Antibody variants against bacterial ribosomal protein bS16

The starting design was an antibody Fv modelled against a largely helical surface of bS16, a protein of the bacterial small ribosomal subunit. All structures and binding outcomes here were computed, and experiments might show something different.

Target sequence: MAVKMRLTRIGKKHAPFYRIVITDSRNARDGKILENLGTYDALKSTLVQLHQERVEFWLGQGAVPTDSVKRIYAQHKKTAVAA

Starting design, numbered sequentially along each chain: VH: EVQLVESGGGLVQPGGSLRLSCAASGFTISFYQMNWVRQAPGKGLEWVGEIKNKAKGYTTHYAESVKGRFTISRDDSKNSLYLQMNSLKTEDTAVYYCARAMYTISADGVVVVGFDPWGQGTTVTVSS VL: DIVMTQTPLSLSVTPGQPASISCKSSQSLVRSDGYNALNWVLQKPGQSPQRLIYEASTRASGVPDRFSGSGSGTDFTLKISRVEAEDVGVYYCMQNYGLYTFGQGTKLEIK

Computed backbone of the complex, before any changes:
Amino acid sequence: MAVKMRLTRIGKKHAPFYRIVITDSRNARDGKILENLGTYDALKSTLVQLHQERVEFWLGQGAVPTDSVKRIYAQHKKTAVAA
Amino acid sequence: EVQLVESGGGLVQPGGSLRLSCAASGFTISFYQMNWVRQAPGKGLEWVGEIKNKAKGYTTHYAESVKGRFTISRDDSKNSLYLQMNSLKTEDTAVYYCARAMYTISADGVVVVGFDPWGQGTTVTVSS
Amino acid sequence: DIVMTQTPLSLSVTPGQPASISCKSSQSLVRSDGYNALNWVLQKPGQSPQRLIYEASTRASGVPDRFSGSGSGTDFTLKISRVEAEDVGVYYCMQNYGLYTFGQGTKLEIK
Repeated sequence: MAVKMRLTRIGKKHAPFYRIVITDSRNARDGKILENLGTYDALKSTLVQLHQERVEFWLGQGAVPTDSVKRIYAQHKKTAVAA
Repeated sequence: EVQLVESGGGLVQPGGSLRLSCAASGFTISFYQMNWVRQAPGKGLEWVGEIKNKAKGYTTHYAESVKGRFTISRDDSKNSLYLQMNSLKTEDTAVYYCARAMYTISADGVVVVGFDPWGQGTTVTVSS
Repeated sequence: DIVMTQTPLSLSVTPGQPASISCKSSQSLVRSDGYNALNWVLQKPGQSPQRLIYEASTRASGVPDRFSGSGSGTDFTLKISRVEAEDVGVYYCMQNYGLYTFGQGTKLEIK
């Protein structure tokens, strides 16, 4: 079973917020979300909320992050001490 | 509740063999790289070896001090990790811990970021 | 092998005072993405080791914010802003740039 860690849009038309979510790769884009891991504000390029322990758990379960999640998360980690 | 419990420690003579076990509960071991770390009496921590998860082909690596004498294995169906120790020496006397590797996301993929949890340890004494 | 050298090896601190522990590696621990493969581990008396800090400066879950890690390349520091009684134990740095190597440990005691 392939488990993906991906972004899903939740913001208004002019306020692009995204959730970092765990999904089963066999589901359609609007299929079942297994867990919400955090919130990304695309206008501010910041992770507003991040459930670090749940991210670690799912990575251990073999979740595969998408390229967008990799980039956003790596950028967040570089600035985490300041935040 | 995530837990690791080591067993199989005991007293053994130099040149002997011993097999340690590590039982995992509260998580599925098959997704994780697992490690053995030891601590000689009154000394610091020394990494012994690792075994990668299924996605990484179960490959193993060892500290030079134990290479050729120790073998790490796992049985994902029993949620268990093992350390086979052969040709034991007095300097192998230590408390042996198993530990689960943790992961994070980097721009280049998924990387290891330390160990959590650690087991309570099992004591191996190699003495004539 | 990558050698990790800690200083001091022993530290005695009055409660409420700061503490600082240095860790130096024999080679750079910076990965291609800019992160440092440096971890801090605490072993409290009679207990198993526990993860404290990873990637040089990121606190593990449940670690109080009085603990901070800094440094890059070959020089790293762990700081405790106000030492409390439960902070007693041995602190190890550990590199995971190439396999794994621990420092010698720094024993923290309360005066």

CDR-H3 supplied much of the interface. Heavy-chain I105 nestled among target M5, L59, P65, K70 and Y73, while heavy-chain M102, Y103 and V110 lay against target E56, L59/G60 and P65, respectively. CDR-H1 covered target G60 and Q61. Light-chain R51 and E55 formed salt bridges with target E56 and K77, respectively, and light-chain Y35, Y54 and S61 added hydrogen bonds. Each variant was compared with the working design, meaning the best one so far.

Design 1. Heavy-chain Y103M replaced a CDR-H3 tyrosine that rested on target L59 and G60. The variant's predicted binding underperformed that of the working design. It could not be placed reliably on the target, so its contacts were unknown, but a flexible methionine may have covered this helix end less well than a flat ring.

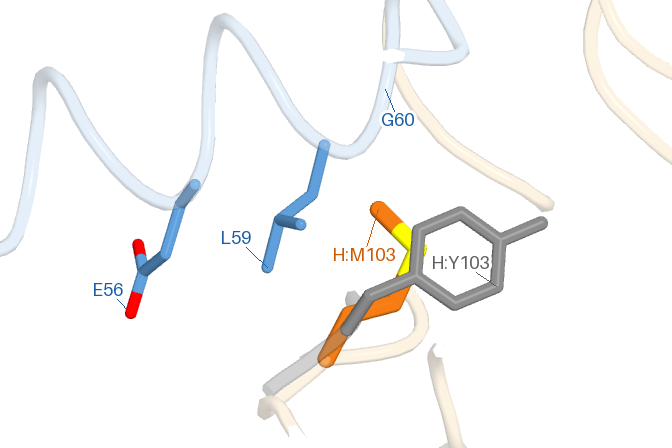
Heavy-chain Y103M, with the old side chain in gray, the new one in orange and target E56, L59 and G60 in blue. Dashes in these pictures mark polar contacts in a single prediction; the text follows the consensus of the predictions, so the two can differ.

Design 2. Heavy-chain S106L in CDR-H3 came with light-chain S57P in CDR-L2. The first serine had grazed target K70 and K77, the second target V81. With both substitutions in place, the binder was predicted to match the working design, and neither was kept. Leucine stayed peripheral, proline settled against target V81, and heavy-chain T104 gained a hydrogen bond to target K77. The added contacts brought no evident benefit.

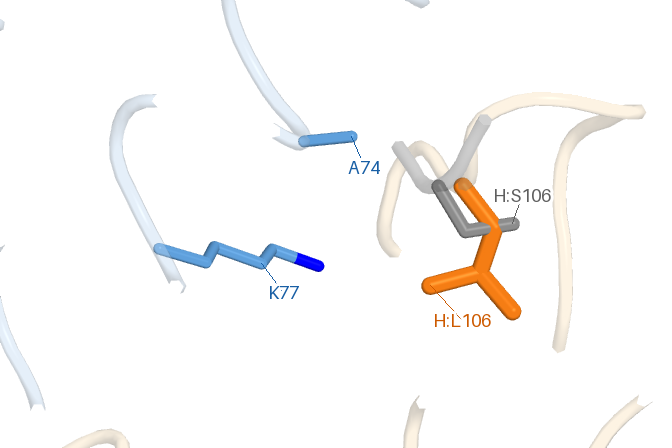
Heavy-chain S106L beside target A74 and K77.

Design 3. Heavy-chain Y103D and light-chain Y54K put charges in place of two tyrosines, one lying on target L59 and G60, the other hydrogen-bonding from the framework to target Q52 and E56. After these substitutions, the binder was expected to bind more loosely. No dependable pose emerged. Lost ring packing or lost hydrogen bonds could have been responsible, and the pair could not be separated.

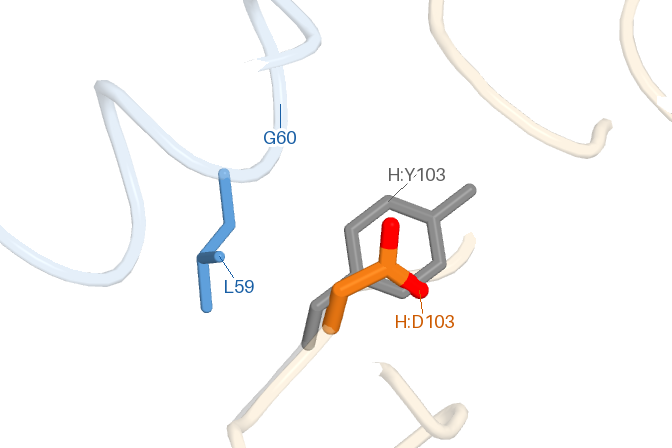
Heavy-chain Y103D beside target L59 and G60.

Design 4. Heavy-chain Y32D changed a CDR-H1 residue that leaned on target G60. Taken on its own, it appeared to strongly disfavor predicted binding. Its position on the target was uncertain. Aspartate is costly to remove from water, and the surface around a glycine probably offered little compensation.

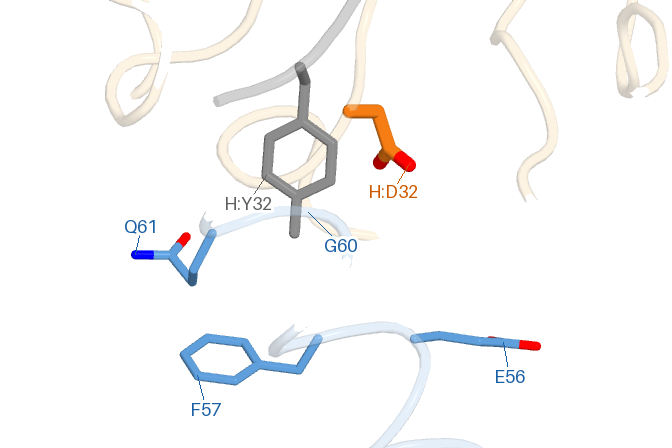
Heavy-chain Y32D near target E56, F57, G60 and Q61.

Design 5. Heavy-chain S106Q lengthened the polar side chain that skimmed target K70 and K77. In this variant, modelled recognition was about equal to that of the working design, and serine stayed. Glutamine made the same glancing contacts as serine and leucine, suggesting that this side chain contributed little.

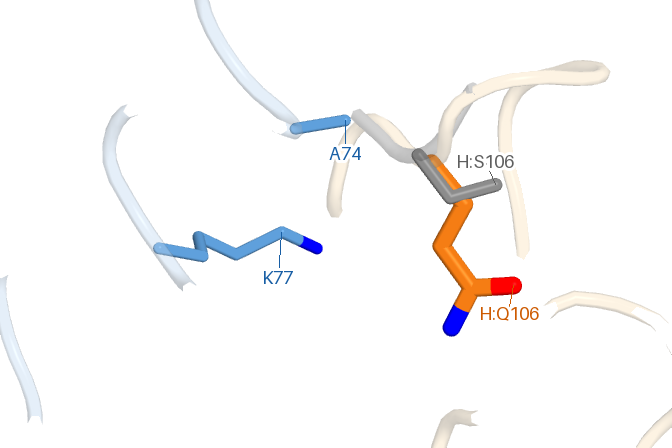
Heavy-chain S106Q near target A74 and K77.

Design 6. Heavy-chain F31N exchanged a CDR-H1 ring lying over target G60 and Q61 for a small amide. Owing to this substitution, the modelled complex strengthened greatly, and the variant became the working design. Asparagine hydrogen-bonded to the backbone of target Q61 and fitted against Q61 and G62. Where a helix gives way to a loop, backbone groups are often free to take a partner, which probably suited the amide better than phenylalanine.

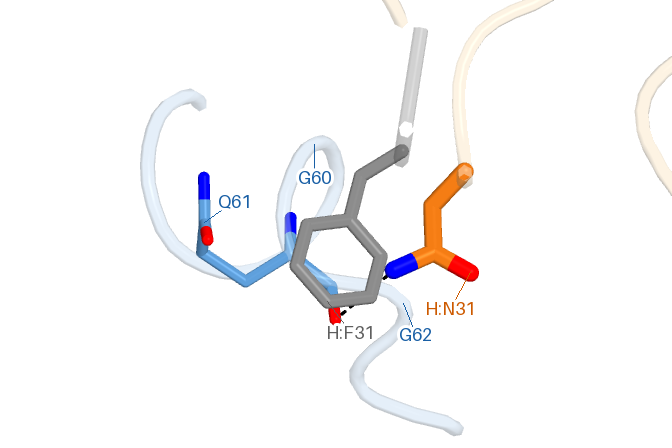
Heavy-chain F31N with target G60, Q61 and G62.

Design 7. Heavy-chain I105K was paired with light-chain Y35E in CDR-L1. The isoleucine had sat among target M5, L59, P65, K70 and Y73, its backbone hydrogen-bonded to K77, while the tyrosine only brushed target K77 in this working design. The variant's computed binding fell far below the working design's, and no trustworthy pose was found. Charging a largely nonpolar pocket seemed the likelier cause, although neither substitution was tested alone.

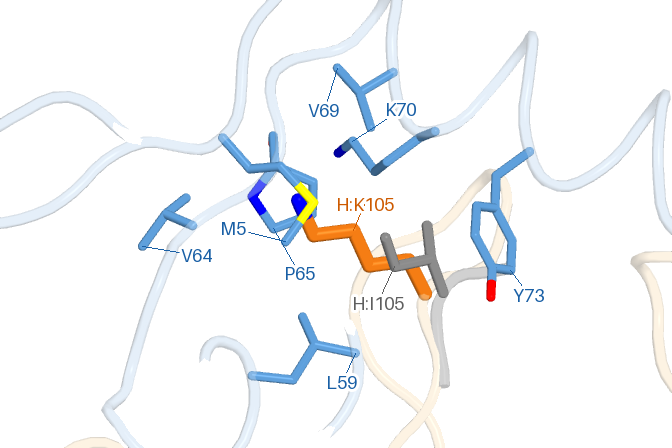
Heavy-chain I105K, laid onto the earlier design's pose, among target M5, L59, P65, K70 and Y73.

Design 8. Heavy-chain Y32P removed the ring resting on target G60. With proline in place, the binder roughly matched the working design in predicted binding, and tyrosine was retained. Proline hardly reached target G60. The ring therefore seemed dispensable, and the loss in design 4 more likely reflected the arrival of aspartate than the departure of tyrosine.

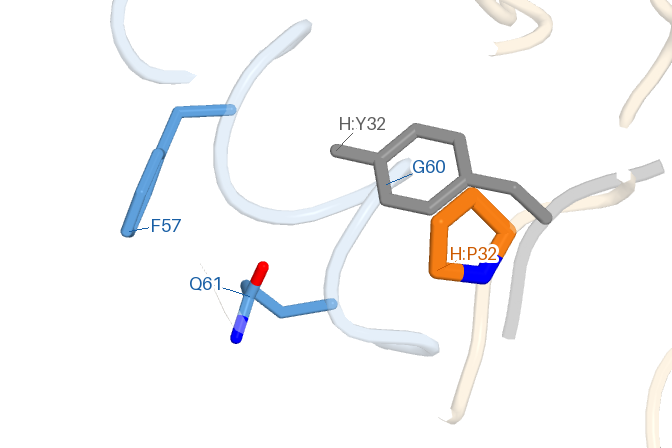
Heavy-chain Y32P near target F57, G60 and Q61.

Design 9. Heavy-chain Y103R put a long, positive side chain where tyrosine met target L59 and G60. After this substitution, the binder was expected to bind far more loosely. Its contacts could not be assigned with confidence, but a leucine and a glycine would plausibly make poor partners for a charged group.

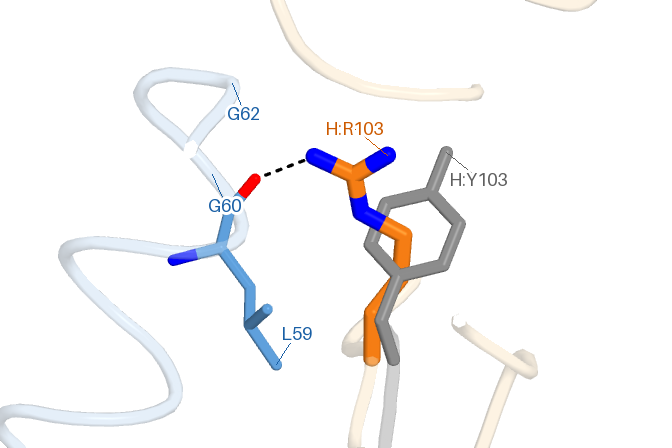
Heavy-chain Y103R near target L59, G60 and G62.

Design 10. Heavy-chain S30T changed a CDR-H1 residue with no consistent target contact, and heavy-chain A107I enlarged a CDR-H3 residue just within reach of target K70 and A74. Taken together, they appeared to favor predicted binding, and both entered the working design. Threonine still made no lasting contact, whereas isoleucine lay against target R71. Arginine's hydrocarbon stem can support nonpolar packing, which offered a plausible explanation, though neither substitution's share was isolated.

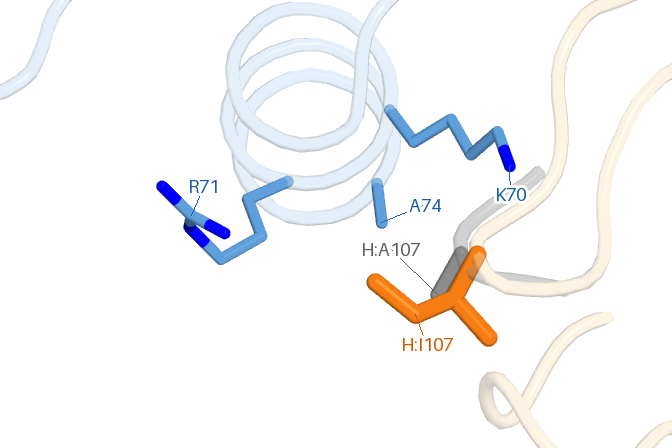
Heavy-chain A107I with target K70, R71 and A74.

Design 11. Heavy-chain G109W added bulk at a CDR-H3 glycine that grazed target K70. Alongside it, light-chain E55D shortened the CDR-L2 glutamate that lay against target K77 and formed a salt bridge with it. In this variant, predicted recognition was much poorer than in the working design, with no reliable placement. Tryptophan may have distorted the loop, aspartate may have fallen short of the lysine, or both.

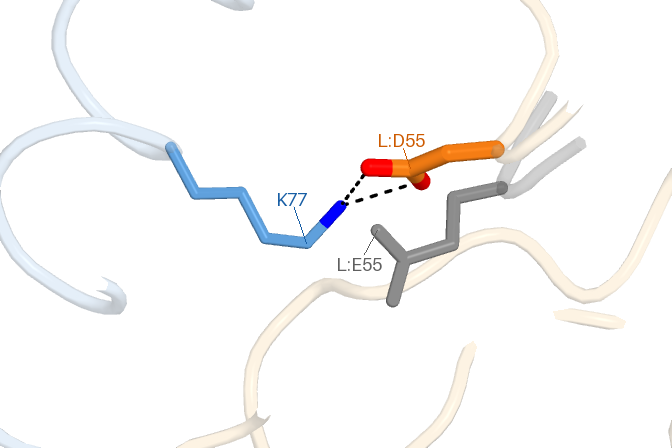
Light-chain E55D beside target K77.

Design 12. Heavy-chain T104V swapped a hydroxyl for a methyl at a CDR-H3 residue that hydrogen-bonded to target K77. Owing to this substitution, the complex was predicted to weaken. Valine only brushed target L59 and K77. Light-chain E55 also lost its packing against that lysine, and the positive light-chain R31 came close to it. Since valine and threonine have similar shapes, the hydroxyl was probably what mattered.

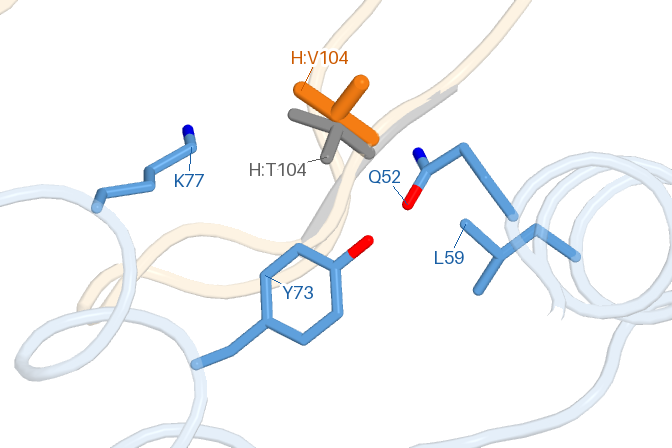
Heavy-chain T104V among target Q52, L59, Y73 and K77.

Design 13. Heavy-chain N31L and T104W replaced the residues that hydrogen-bonded to the target's Q61 backbone and to its K77. The variant's predicted binding trailed the working design's by a wide margin. Leucine merely touched target Q61. Tryptophan spread across target L50, Q52, V55, E56 and Y73, hydrogen-bonding to the last. The backbone of light-chain R59 gained a hydrogen bond to target Q52, but that of heavy-chain I105 lost its bond to target K77. The new contacts apparently could not repay the polar ones the pair had cost.

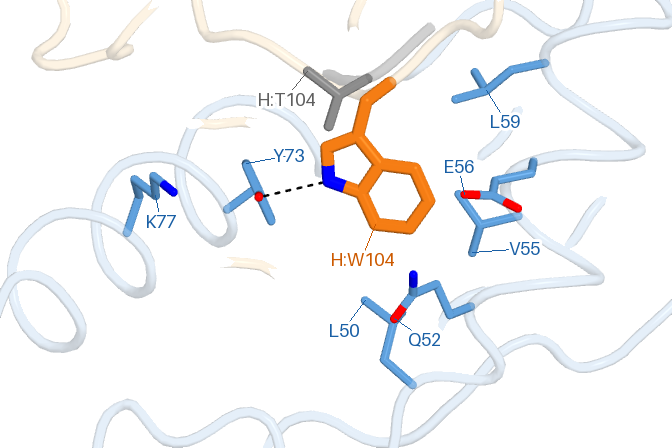
Heavy-chain T104W among target L50, Q52, V55, E56, Y73 and K77.

Design 14. Heavy-chain T104Y alone replaced the threonine bonded to target K77. With tyrosine in place, the binder was predicted to greatly underperform the working design. The ring met target Y73, but target K77 lost its hydrogen bonds with heavy-chain positions 104 and 105, along with its backbone bond and packing with light-chain Y35. As with tryptophan, bulk here seemed to disturb the arrangement around that lysine.

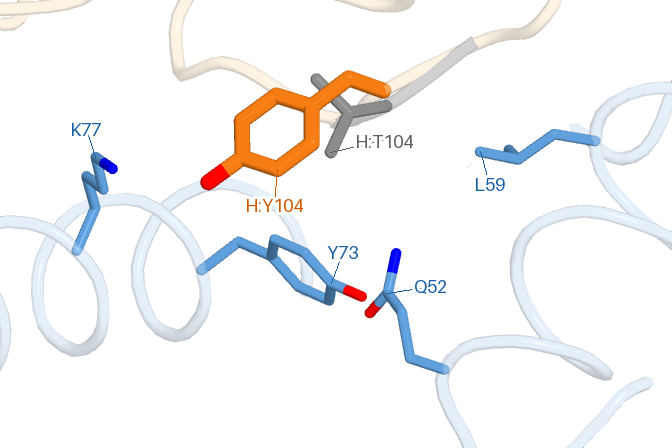
Heavy-chain T104Y among target Q52, L59, Y73 and K77.

Design 15. Heavy-chain Y103I put a branched, nonpolar residue where tyrosine now rested on target L59. After this substitution, the binder was expected to hold much more loosely. Isoleucine kept that contact, and heavy-chain N31 gained a hydrogen bond to the target's G60 backbone. However, heavy-chain V110 lost its packing with target L59, and light-chain Y54 its hydrogen bond to target E56. Together with the earlier replacements, this suggested that the site needed tyrosine's shape and that hydrophobicity alone was insufficient.

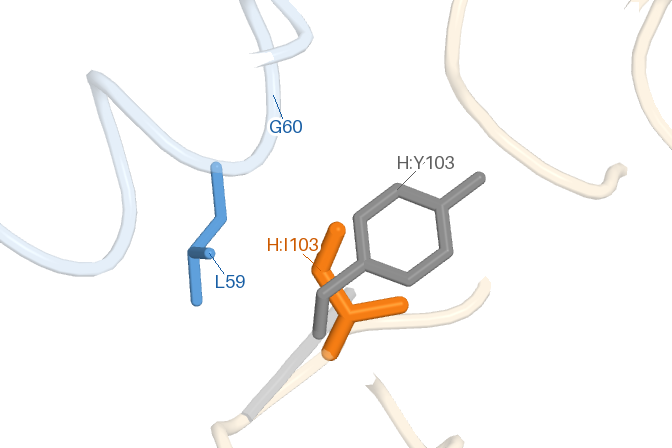
Heavy-chain Y103I beside target L59 and G60.

Design 16. Heavy-chain I107E replaced the isoleucine on target R71. Light-chain Y35V removed a tyrosine that now lay along target K77, K78 and V81 and hydrogen-bonded to the target backbone at A74, K77 and K78. Taken together, they appeared neutral for predicted binding and were not carried forward. Glutamate rested on target A74 and valine on target K77. Light-chain R31 approached that lysine, and the light-chain R59 backbone bonded to target Q52. The tyrosine's network seemed replaceable, though opposing effects could have cancelled.

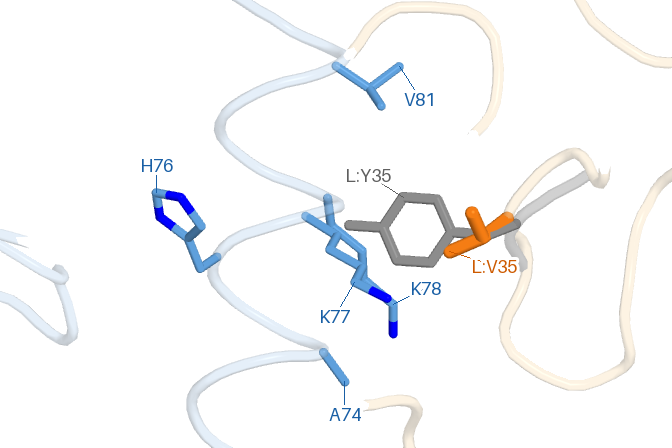
Light-chain Y35V near target A74, K77, K78 and V81.

Design 17. Light-chain Y35D exchanged the same tyrosine, with its backbone hydrogen bonds and packing around target K77, for a short acid. In this variant, predicted recognition improved over the working design, and the substitution was kept. Aspartate formed a salt bridge with target K77. Light-chain E55 kept its own bridge but lost its packing there, and light-chain R31 brought a like charge nearby. The added charge pairing probably outweighed these costs.

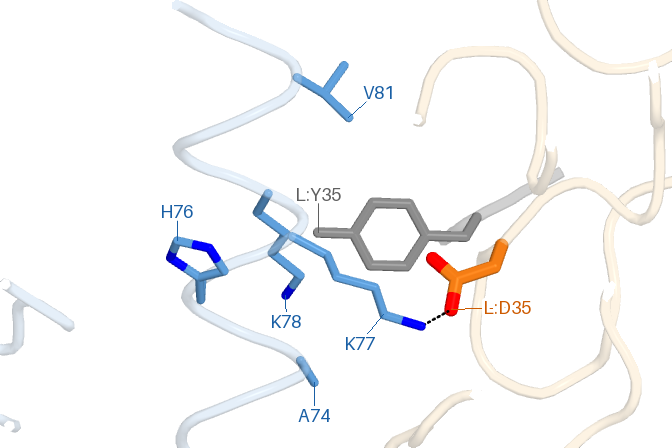
Light-chain Y35D near target A74, K77, K78 and V81.

Design 17 was the best overall, carrying heavy-chain S30T, F31N and A107I with light-chain Y35D. It was predicted to bind far better than the start, and its interface was modelled with confidence.

Final design: VH: EVQLVESGGGLVQPGGSLRLSCAASGFTITNYQMNWVRQAPGKGLEWVGEIKNKAKGYTTHYAESVKGRFTISRDDSKNSLYLQMNSLKTEDTAVYYCARAMYTISIDGVVVVGFDPWGQGTTVTVSS VL: DIVMTQTPLSLSVTPGQPASISCKSSQSLVRSDGDNALNWVLQKPGQSPQRLIYEASTRASGVPDRFSGSGSGTDFTLKISRVEAEDVGVYYCMQNYGLYTFGQGTKLEIK

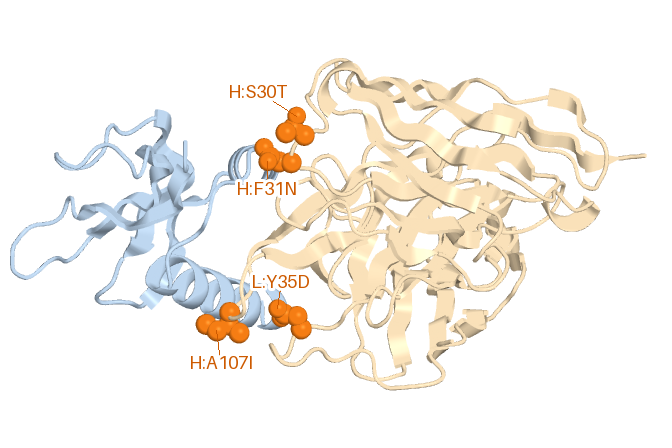
The whole final complex, with the target in pale blue, the binder in pale orange and the side chains that differ from the start as orange spheres.

Against this target, the predictions favored a nonpolar CDR-H3 core: heavy-chain I105 in the pocket around target M5, L59 and Y73, and tyrosine at heavy-chain 103 over target L59. Isoleucine at heavy-chain 107 may have usefully extended this packing to target R71 and A74. Around the core, they favored small polar residues with specific partners: asparagine at heavy-chain 31 for the target's Q61 backbone, threonine at heavy-chain 104, and aspartate at light-chain 35 joining light-chain E55 at target K77. Light-chain R51 and Y54 remained as partners for target E56.

The predictions disfavored replacing heavy-chain Y103, placing aspartate at heavy-chain 32, and either enlarging heavy-chain T104 or removing its hydroxyl. Lysine at heavy-chain 105 or light-chain 54, tryptophan at heavy-chain 109 and a shorter acid at light-chain 55 were also suspect, though seen only in pairs. Heavy-chain 106 tolerated change without benefit. Overall, predicted binding depended more on matching each side chain to its patch of the target than on adding contacts.